Q: The target is a Clp R domain-containing protein from Burkholderia, possibly a single domain of it: MMLVDLAPLMNRLNAYTRRALGKGIGQCVAYGQYEISVEHLLVNLLDDDQADIPLLLHGRNVDAALVRHAIRQSIETRRTGNVGRPAFSPLLYDLLQDAWLIASVNLNESCIRSGAIMLALVARWNYYSLGKYAPTLGKLDRNLMRREFRQIRDVSIEAHLHVCVAG

The starting design is an 89-residue minibinder: DFDFDFAKFLDQFDENNEDDVFLILIQLEEFVEELLDEKNSGKKVDFTPKVYEAKYVIDKVKEFFKKNGYSEDLKEAFERVKKLFKKLK

Predicted structure:
Amino acid sequence: MMLVDLAPLMNRLNAYTRRALGKGIGQCVAYGQYEISVEHLLVNLLDDDQADIPLLLHGRNVDAALVRHAIRQSIETRRTGNVGRPAFSPLLYDLLQDAWLIASVNLNESCIRSGAIMLALVARWNYYSLGKYAPTLGKLDRNLMRREFRQIRDVSIEAHLHVCVAG
Amino acid sequence: DFDFDFAKFLDQFDENNEDDVFLILIQLEEFVEELLDEKNSGKKVDFTPKVYEAKYVIDKVKEFFKKNGYSEDLKEAFERVKKLFKKLK
């Protein structure tokens, strides 16, 4: 059951994150899968090494390529055969809501940047991590990740993506 | 390359369901962004068929907006797509 409307939440995404979600939806449809998942979003958030998540992982000595590979493997095991439109998974909704709270309250950001999504994943790791990528990301500490975000915030390509809200 | 089948998707969705319309808008936005990336890459490829496909879907969505009282958030998503499409000129 959806607790918030899709469009207003998605309109809070910055351009990089919104494009990653679009790619994930397209992949879910192309594979004939039933749910647009956290994995579909996350794999595409790893596409550009100069964006928040790869920079955070690098700063924490985590190989983003290995994480991306493990996420792709998780996606490939999901149920197929859907001839209709997929649904957004409840975990994906929860993750984006958590990320908005982190971005707006903790980071004082006007948009959801992908670093906020990673911080949300780490903050509630036991709730979100269900795939083969979990052991690799399970070592990440919430406080160290927040510190690392402050280091990469201004050098990330997402630093300049401010237009996501009526503005 | 992005290879979303808009014709099939348009046949199966519910225009009265704002989430379905939003799915089209997100996919269309990504499609146009890929076209802009390809155009800006300097490749000499005829983008005319893909530009016409994007235009066709935009025109269909305009018809949906004429028939339906959609939320301001959905209108904002559509304005974003239209603004992006104008950059393909």
């Amino acid at each position: 059951m959806m607790l918030v409307d899709l469009a207003p939440l998605m309109n809070r995404l910055n351009a990089y994150t919104r494009r990653a979600l679009g790619k994930g939806i397209g992949q879910c449809v192309a594979y004939g899968q039933y749910e647009i998942s956290v994995e579909h979003l996350l794999v595409n958030l790893l596409d550009d090494d100069q964006a928040d998540i790869p920079l955070l992982l690098h700063g924490r000595n985590v190989d983003a390529a290995l994480v991306r590979h493990a996420i792709r493997q998780s996606i490939e095991t999901r149920r197929t055969g859907n001839v209709g439109r997929p649904a957004f998974s409840p975990l994906l909704y929860d993750l984006l809501q958590d990320a908005w709270l982190i971005a707006s309250v903790n980071l004082n950001e006007s948009c959801i940047r992908s670093g906020a999504i990673m911080l949300a994943l780490v903050a509630r790791w036991n709730y979100y991590s269900l795939g083969k990528y979990a052991p690799t990301l399970g070592k990440l500490d919430r406080n160290l990740m927040r510190r690392e975000f402050r280091q990469i915030r201004d050098v990330s390509i997402e630093a300049h993506l401010h237009v996501c809200v009526a503005g | 390359d992005f290879d979303f089948d808009f014709a099939k998707f348009l046949d199966q969705f519910d225009e009265n369901n704002e989430d379905d319309v939003f799915l089209i808008l997100i996919q269309l936005e990504e499609f146009v962004e890929e076209l802009l990336d390809e155009k800006n890459s300097g490749k000499k490829v005829d983008f005319t068929p893909k530009v016409y496909e994007a235009k066709y879907v935009i025109d269909k969505v305009k018809e949906f907006f004429k028939k339906n009282g959609y939320s301001e958030d959905l209108k904002e998503a559509f304005e974003r797509v239209k603004k992006l499409f104008k950059k393909l000129k």

Where do they meet?

A: Every structure and binding outcome here comes from computation, not measurement. The binder's second helix lies along the target helix bearing Arg18, Arg19 and Ile25. Binder Leu23 and Ile26 cover target Ile25, while acidic side chains pair with target Arg18, Arg19 and Arg85. The binder's fourth helix reaches target Ala7, Pro8 and Asn11. This design is the parent sequence until a mutant improves on it.

Q: Do I26E and D37Y compromise recognition of the target?

A: Yes, predicted recognition is severely compromised, and no reliable pose emerges. Binder Ile26 rests on target Arg18 and Ile25, and Asp37 forms a salt bridge with target Arg19. Putting charge against a hydrophobic patch while removing a charge pair could plausibly cost twice.

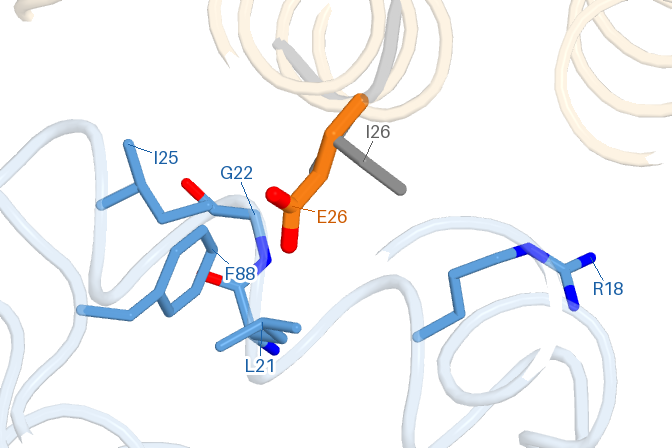
I26E is overlaid on the parent's pose near target Arg18 and Ile25, with the old side chain gray, the new one orange and target residues blue. The close-ups each come from a single predicted structure, whose polar contacts are dashed; some don't hold up in repeat predictions, and the text doesn't count them.

Q: Could K8R and D37P boost affinity?

A: No, they likely reduce it. Binder Lys8 only grazes target Val83, whereas Arg8 hydrogen-bonds to the backbone of target Val29. But Pro37 gives up the salt bridge to target Arg19, and binder Glu33 stops packing there. Proline may also disturb the helix.

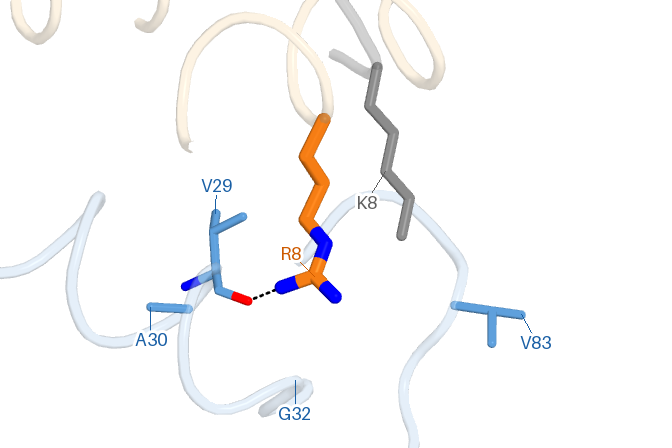
K8R is shown with target Val29 and Val83.

Q: What do E29Y and E33W do to binding?

A: They weaken predicted binding sharply, leaving no dependable pose. In the parent sequence, binder Glu29 and Glu33 pair with target Arg18 and Arg19, respectively. Bulky neutral rings cannot make those salt bridges and may crowd the site.

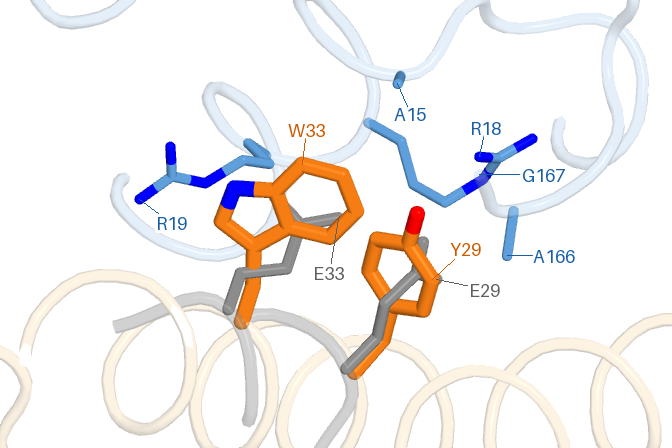
E29Y and E33W are shown with target Arg18 and Arg19.

Q: Do N17D and R80A compromise recognition?

A: No, predicted recognition is essentially unaffected, and the parent sequence stays. Binder residue 17 skims target Arg85 either way. Ala80 loses arginine's hydrogen bond to target Asn11 and its packing on target Arg18, but also removes a positive charge beside that arginine, so the effects may cancel.

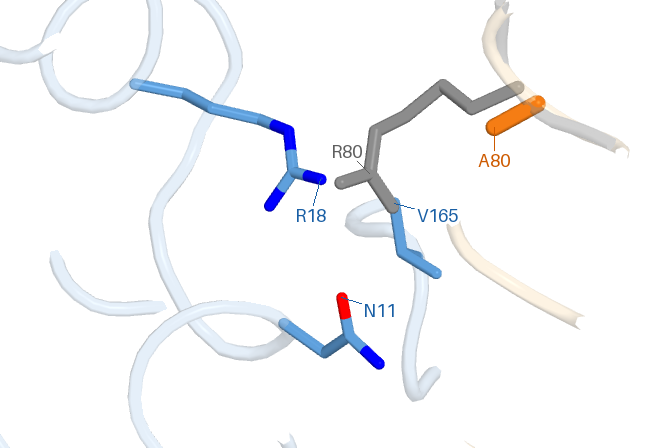
R80A is shown with target Asn11, Arg18 and Val165.

Q: Could D19E and E76Q boost affinity?

A: Yes, they likely do, and this mutant becomes the parent sequence. Binder Glu19 lies against target Leu6, as aspartate does. Binder Glu76 only brushes target Asn11 and Val165, while neutral Gln76 settles on target Ala166. That contact may help, though the edits are not tested separately.

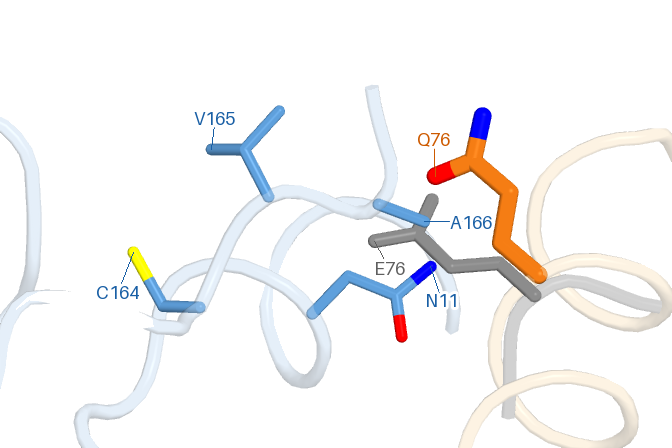
E76Q is shown with target Asn11, Val165 and Ala166.

Q: What do L23K and Q27E do to binding?

A: They weaken it greatly in the prediction, with no convincing pose. Binder Leu23 nestles among target Ile25, Ile36 and Phe88, probably a poor place for lysine's charge. Glutamate also lacks the amide with which binder Gln27 can donate a hydrogen bond to the backbone of target Gly26.

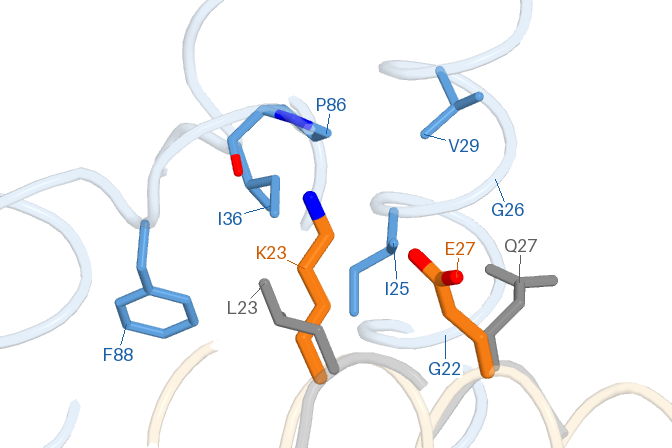
L23K and Q27E are overlaid on the parent's pose near target Ile25, Gly26, Ile36 and Phe88.

Q: Do Q12N and D37E compromise recognition?

A: Yes, predicted recognition suffers. Binder Gln12 hydrogen-bonds to the backbone of target Val83 and touches Gly84, but the shorter Asn12 hardly reaches them. Glu37 keeps its salt bridge to target Arg19, yet binder Glu33 and Glu34 lose theirs. New contacts from binder Glu19 to target Phe88 and Tyr93 apparently fail to compensate.

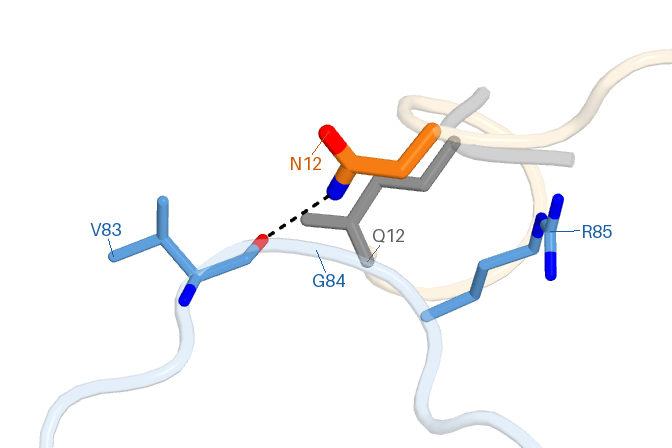
Q12N is shown with target Val83, Gly84 and Arg85.

Q: Could F4M, F9M and E30N boost affinity?

A: No, they likely lower it. Both binder phenylalanines lean on target Val29, whereas the methionines make only glancing contacts. Asn30 largely loses glutamate's packing on target Gly22 and Lys23. Thinner coverage may be the cause, but no edit can be singled out.

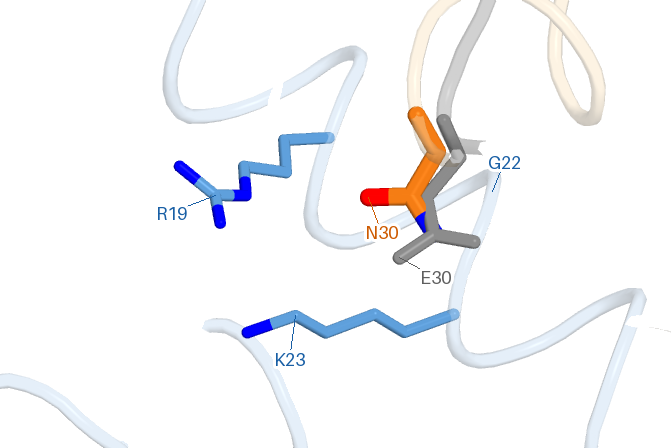
E30N is shown with target Arg19, Gly22 and Lys23.

Q: What do E19W, I26D and E34W do to binding?

A: Predicted binding falls steeply, and the pose is uncertain. The edits replace a contact with target Leu6, the packing on target Arg18 and Ile25, and a salt bridge to target Arg19. A second poor result with an acid at binder position 26 suggests that it needs a hydrophobic side chain.

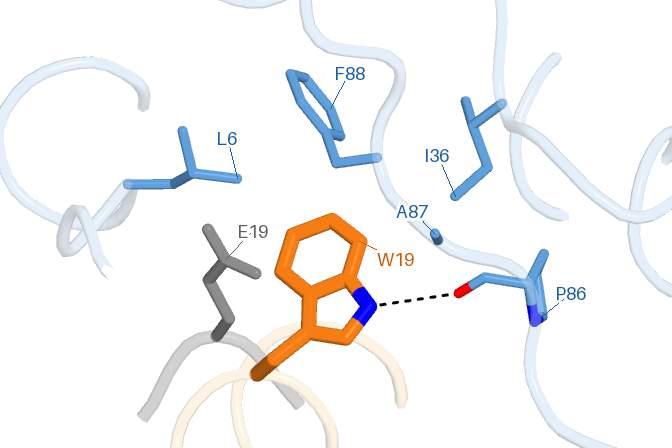
E19W is shown with target Leu6, Ile36 and Phe88.

Q: Do I26L and Q27M compromise recognition?

A: No, predicted recognition improves, and both enter the parent sequence. Binder Leu26 keeps isoleucine's contacts with target Arg18 and Ile25 and adds Leu21. Met27 trades the hydrogen bond to target Gly26 for packing on Ile25 and Val29, so fuller hydrophobic coverage probably helps. Binder Glu30 now pairs with target Arg19, while Glu33 and Glu34 lose those salt bridges.

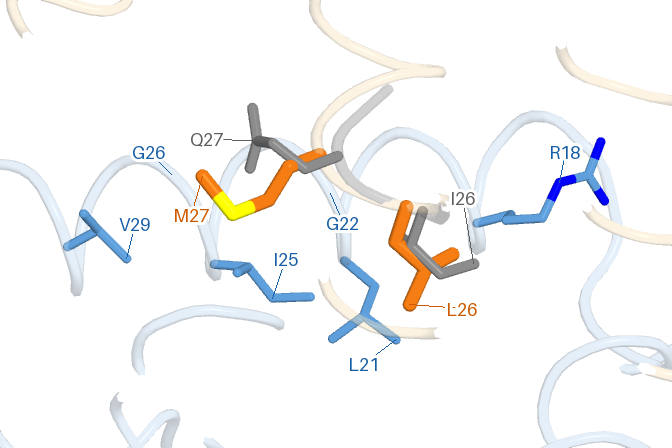
I26L and Q27M are shown with target Arg18, Leu21, Ile25 and Val29.

Q: Could E30Q and D73T boost affinity?

A: No, they likely reduce it a great deal, and the pose shifts. Binder Glu30 pairs with target Arg19 and covers Gly22 and Lys23. Binder Asp73 sits on target Ala7 and Pro8, with a backbone hydrogen bond to Asn11. Neither replacement holds a lasting contact, so two separate anchors may loosen together.

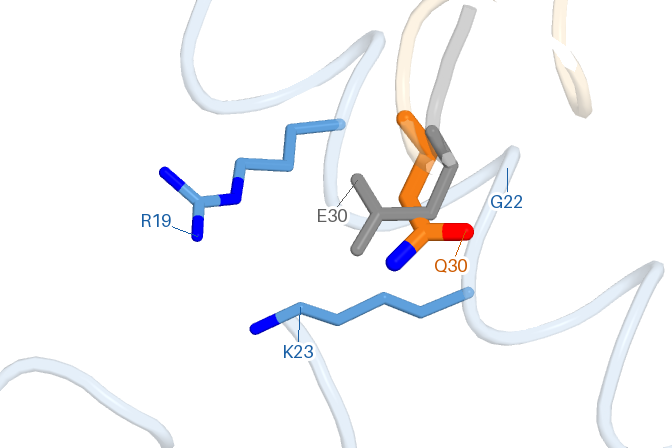
E30Q is shown with target Arg19, Gly22 and Lys23.

Q: What do E19K and E33M do to binding?

A: Nothing notable: predicted binding holds steady, and neither is kept. Binder Lys19 still touches target Leu6 but loses glutamate's salt bridge to target Arg85 and hydrogen bond to Tyr93. Met33 rests on target Arg19, as glutamate does. Neither acid seems essential here.

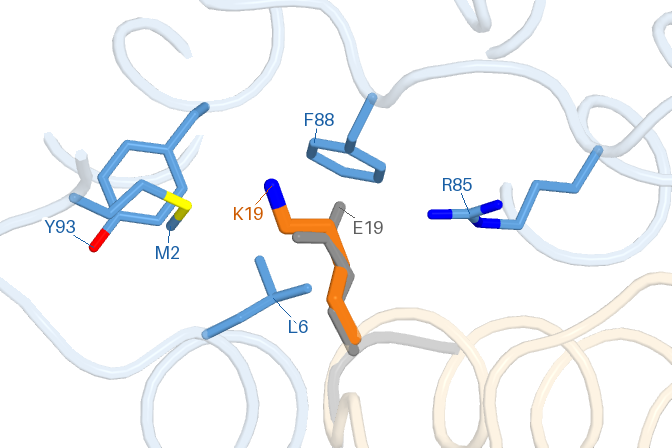
E19K is shown with target Leu6, Arg85 and Tyr93.

Q: Do E29D, E30F and E33L compromise recognition?

A: Yes, heavily, according to the prediction. Binder Asp29 keeps the salt bridge to target Arg18 but loses the packing. Phe30 covers target Gly22 and Lys23 without pairing with Arg19, which Leu33 still touches. Binder Met27 slips off target Val29. These modest changes do not fully explain so large a drop.

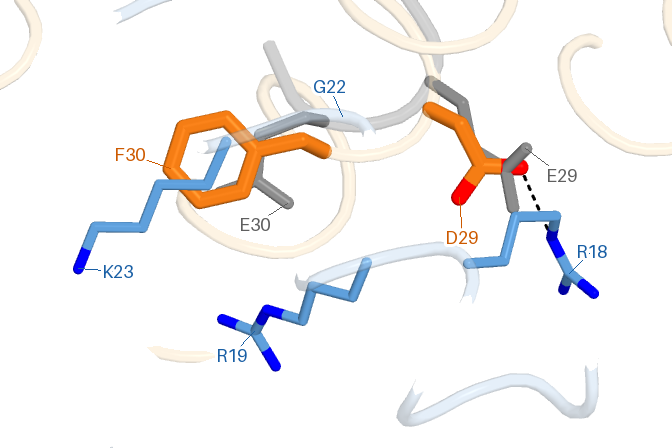
E30F and E29D are shown with target Arg18, Arg19, Gly22 and Lys23.

Q: Could Q12L, F22L and E33S boost affinity?

A: Yes, they likely do, and all three join the parent sequence. Binder Leu12 packs against target Gly84 and Arg85, which Gln12 by now only skims. Leu22 retains phenylalanine's contacts with target Leu6, Ala7 and Met10, and Ser33 stays against target Arg19. Binder Leu26 exchanges target Leu21 for Met10, and Glu34 regains its salt bridge to target Arg19. Smaller side chains may let the helix seat better.

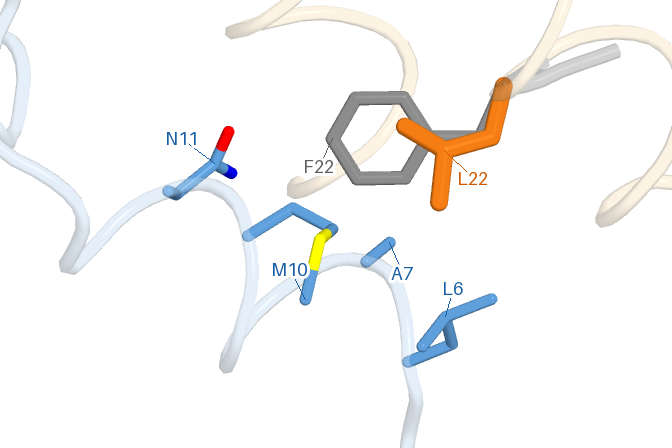
F22L is shown with target Leu6, Ala7 and Met10.

Q: What do F9M, F13W and E30Y do to binding?

A: They strengthen predicted binding and are carried forward. Binder Met9 mostly relinquishes target Val29, but Trp13 spans target Val29, Arg85 and Pro86, where Phe13 reaches only Arg85. That broader ring may drive the gain, although binder Leu12 loses its packing. Tyr30 covers target Arg19, Gly22 and Lys23, as glutamate does, so the contacts do not reveal its contribution.

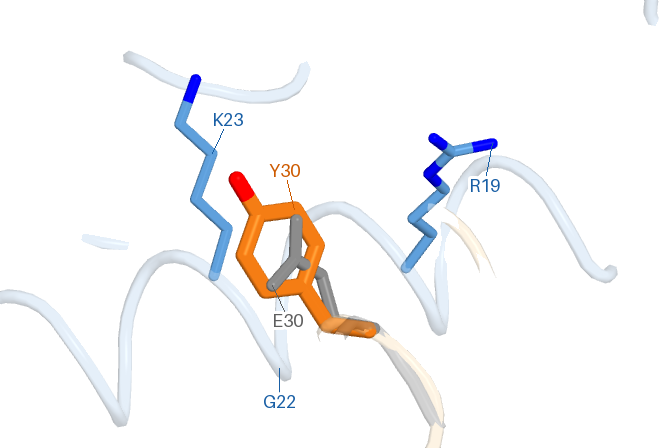
E30Y is shown with target Arg19, Gly22 and Lys23.

Q: Which design comes out best overall?

A: That last mutant, with a confidently modelled interface and far better predicted binding than the start: DFDFDFAKMLDLWDENNEEDVLLILLMLEYFVSELLDEKNSGKKVDFTPKVYEAKYVIDKVKEFFKKNGYSEDLKQAFERVKKLFKKLK

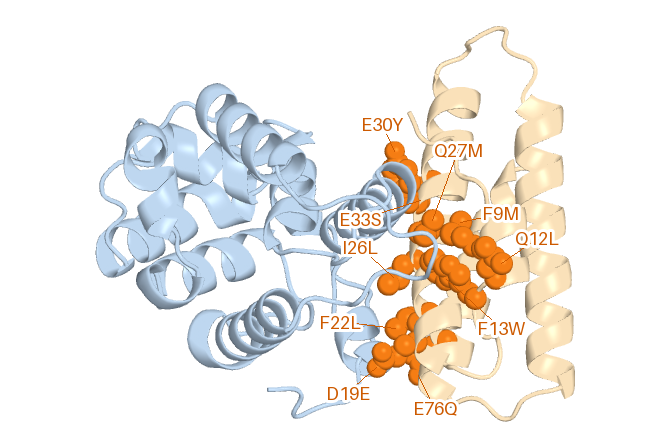
The final complex shows the target in pale blue and the binder in pale orange, with side chains that differ from the start as orange spheres.

Q: What does this target want from a binder?

A: The predictions favor a hydrophobic center: binder Leu23, Leu26 and Met27 over target Ile25, with Leu22 against target Leu6 and Ala7, and Trp13 across target Val29, Arg85 and Pro86. Around it, they favor keeping binder Asp20 opposite target Arg85, Glu29 opposite Arg18, and Glu34 and Asp37 opposite Arg19. Binder Asp73 and Gln76 extend the interface to target Asn11 and Ala166.

Binder position 33 accepts small, neutral serine. Position 30 accommodates glutamate or tyrosine, whereas mutants with asparagine, glutamine or phenylalanine there fare worse. The predictions argue against charge at positions 23 and 26, and against replacing the arginine-facing acids at 29, 34 and 37 with bulky rings or, at 37, proline. Every mutant combines edits, so these preferences remain inferences.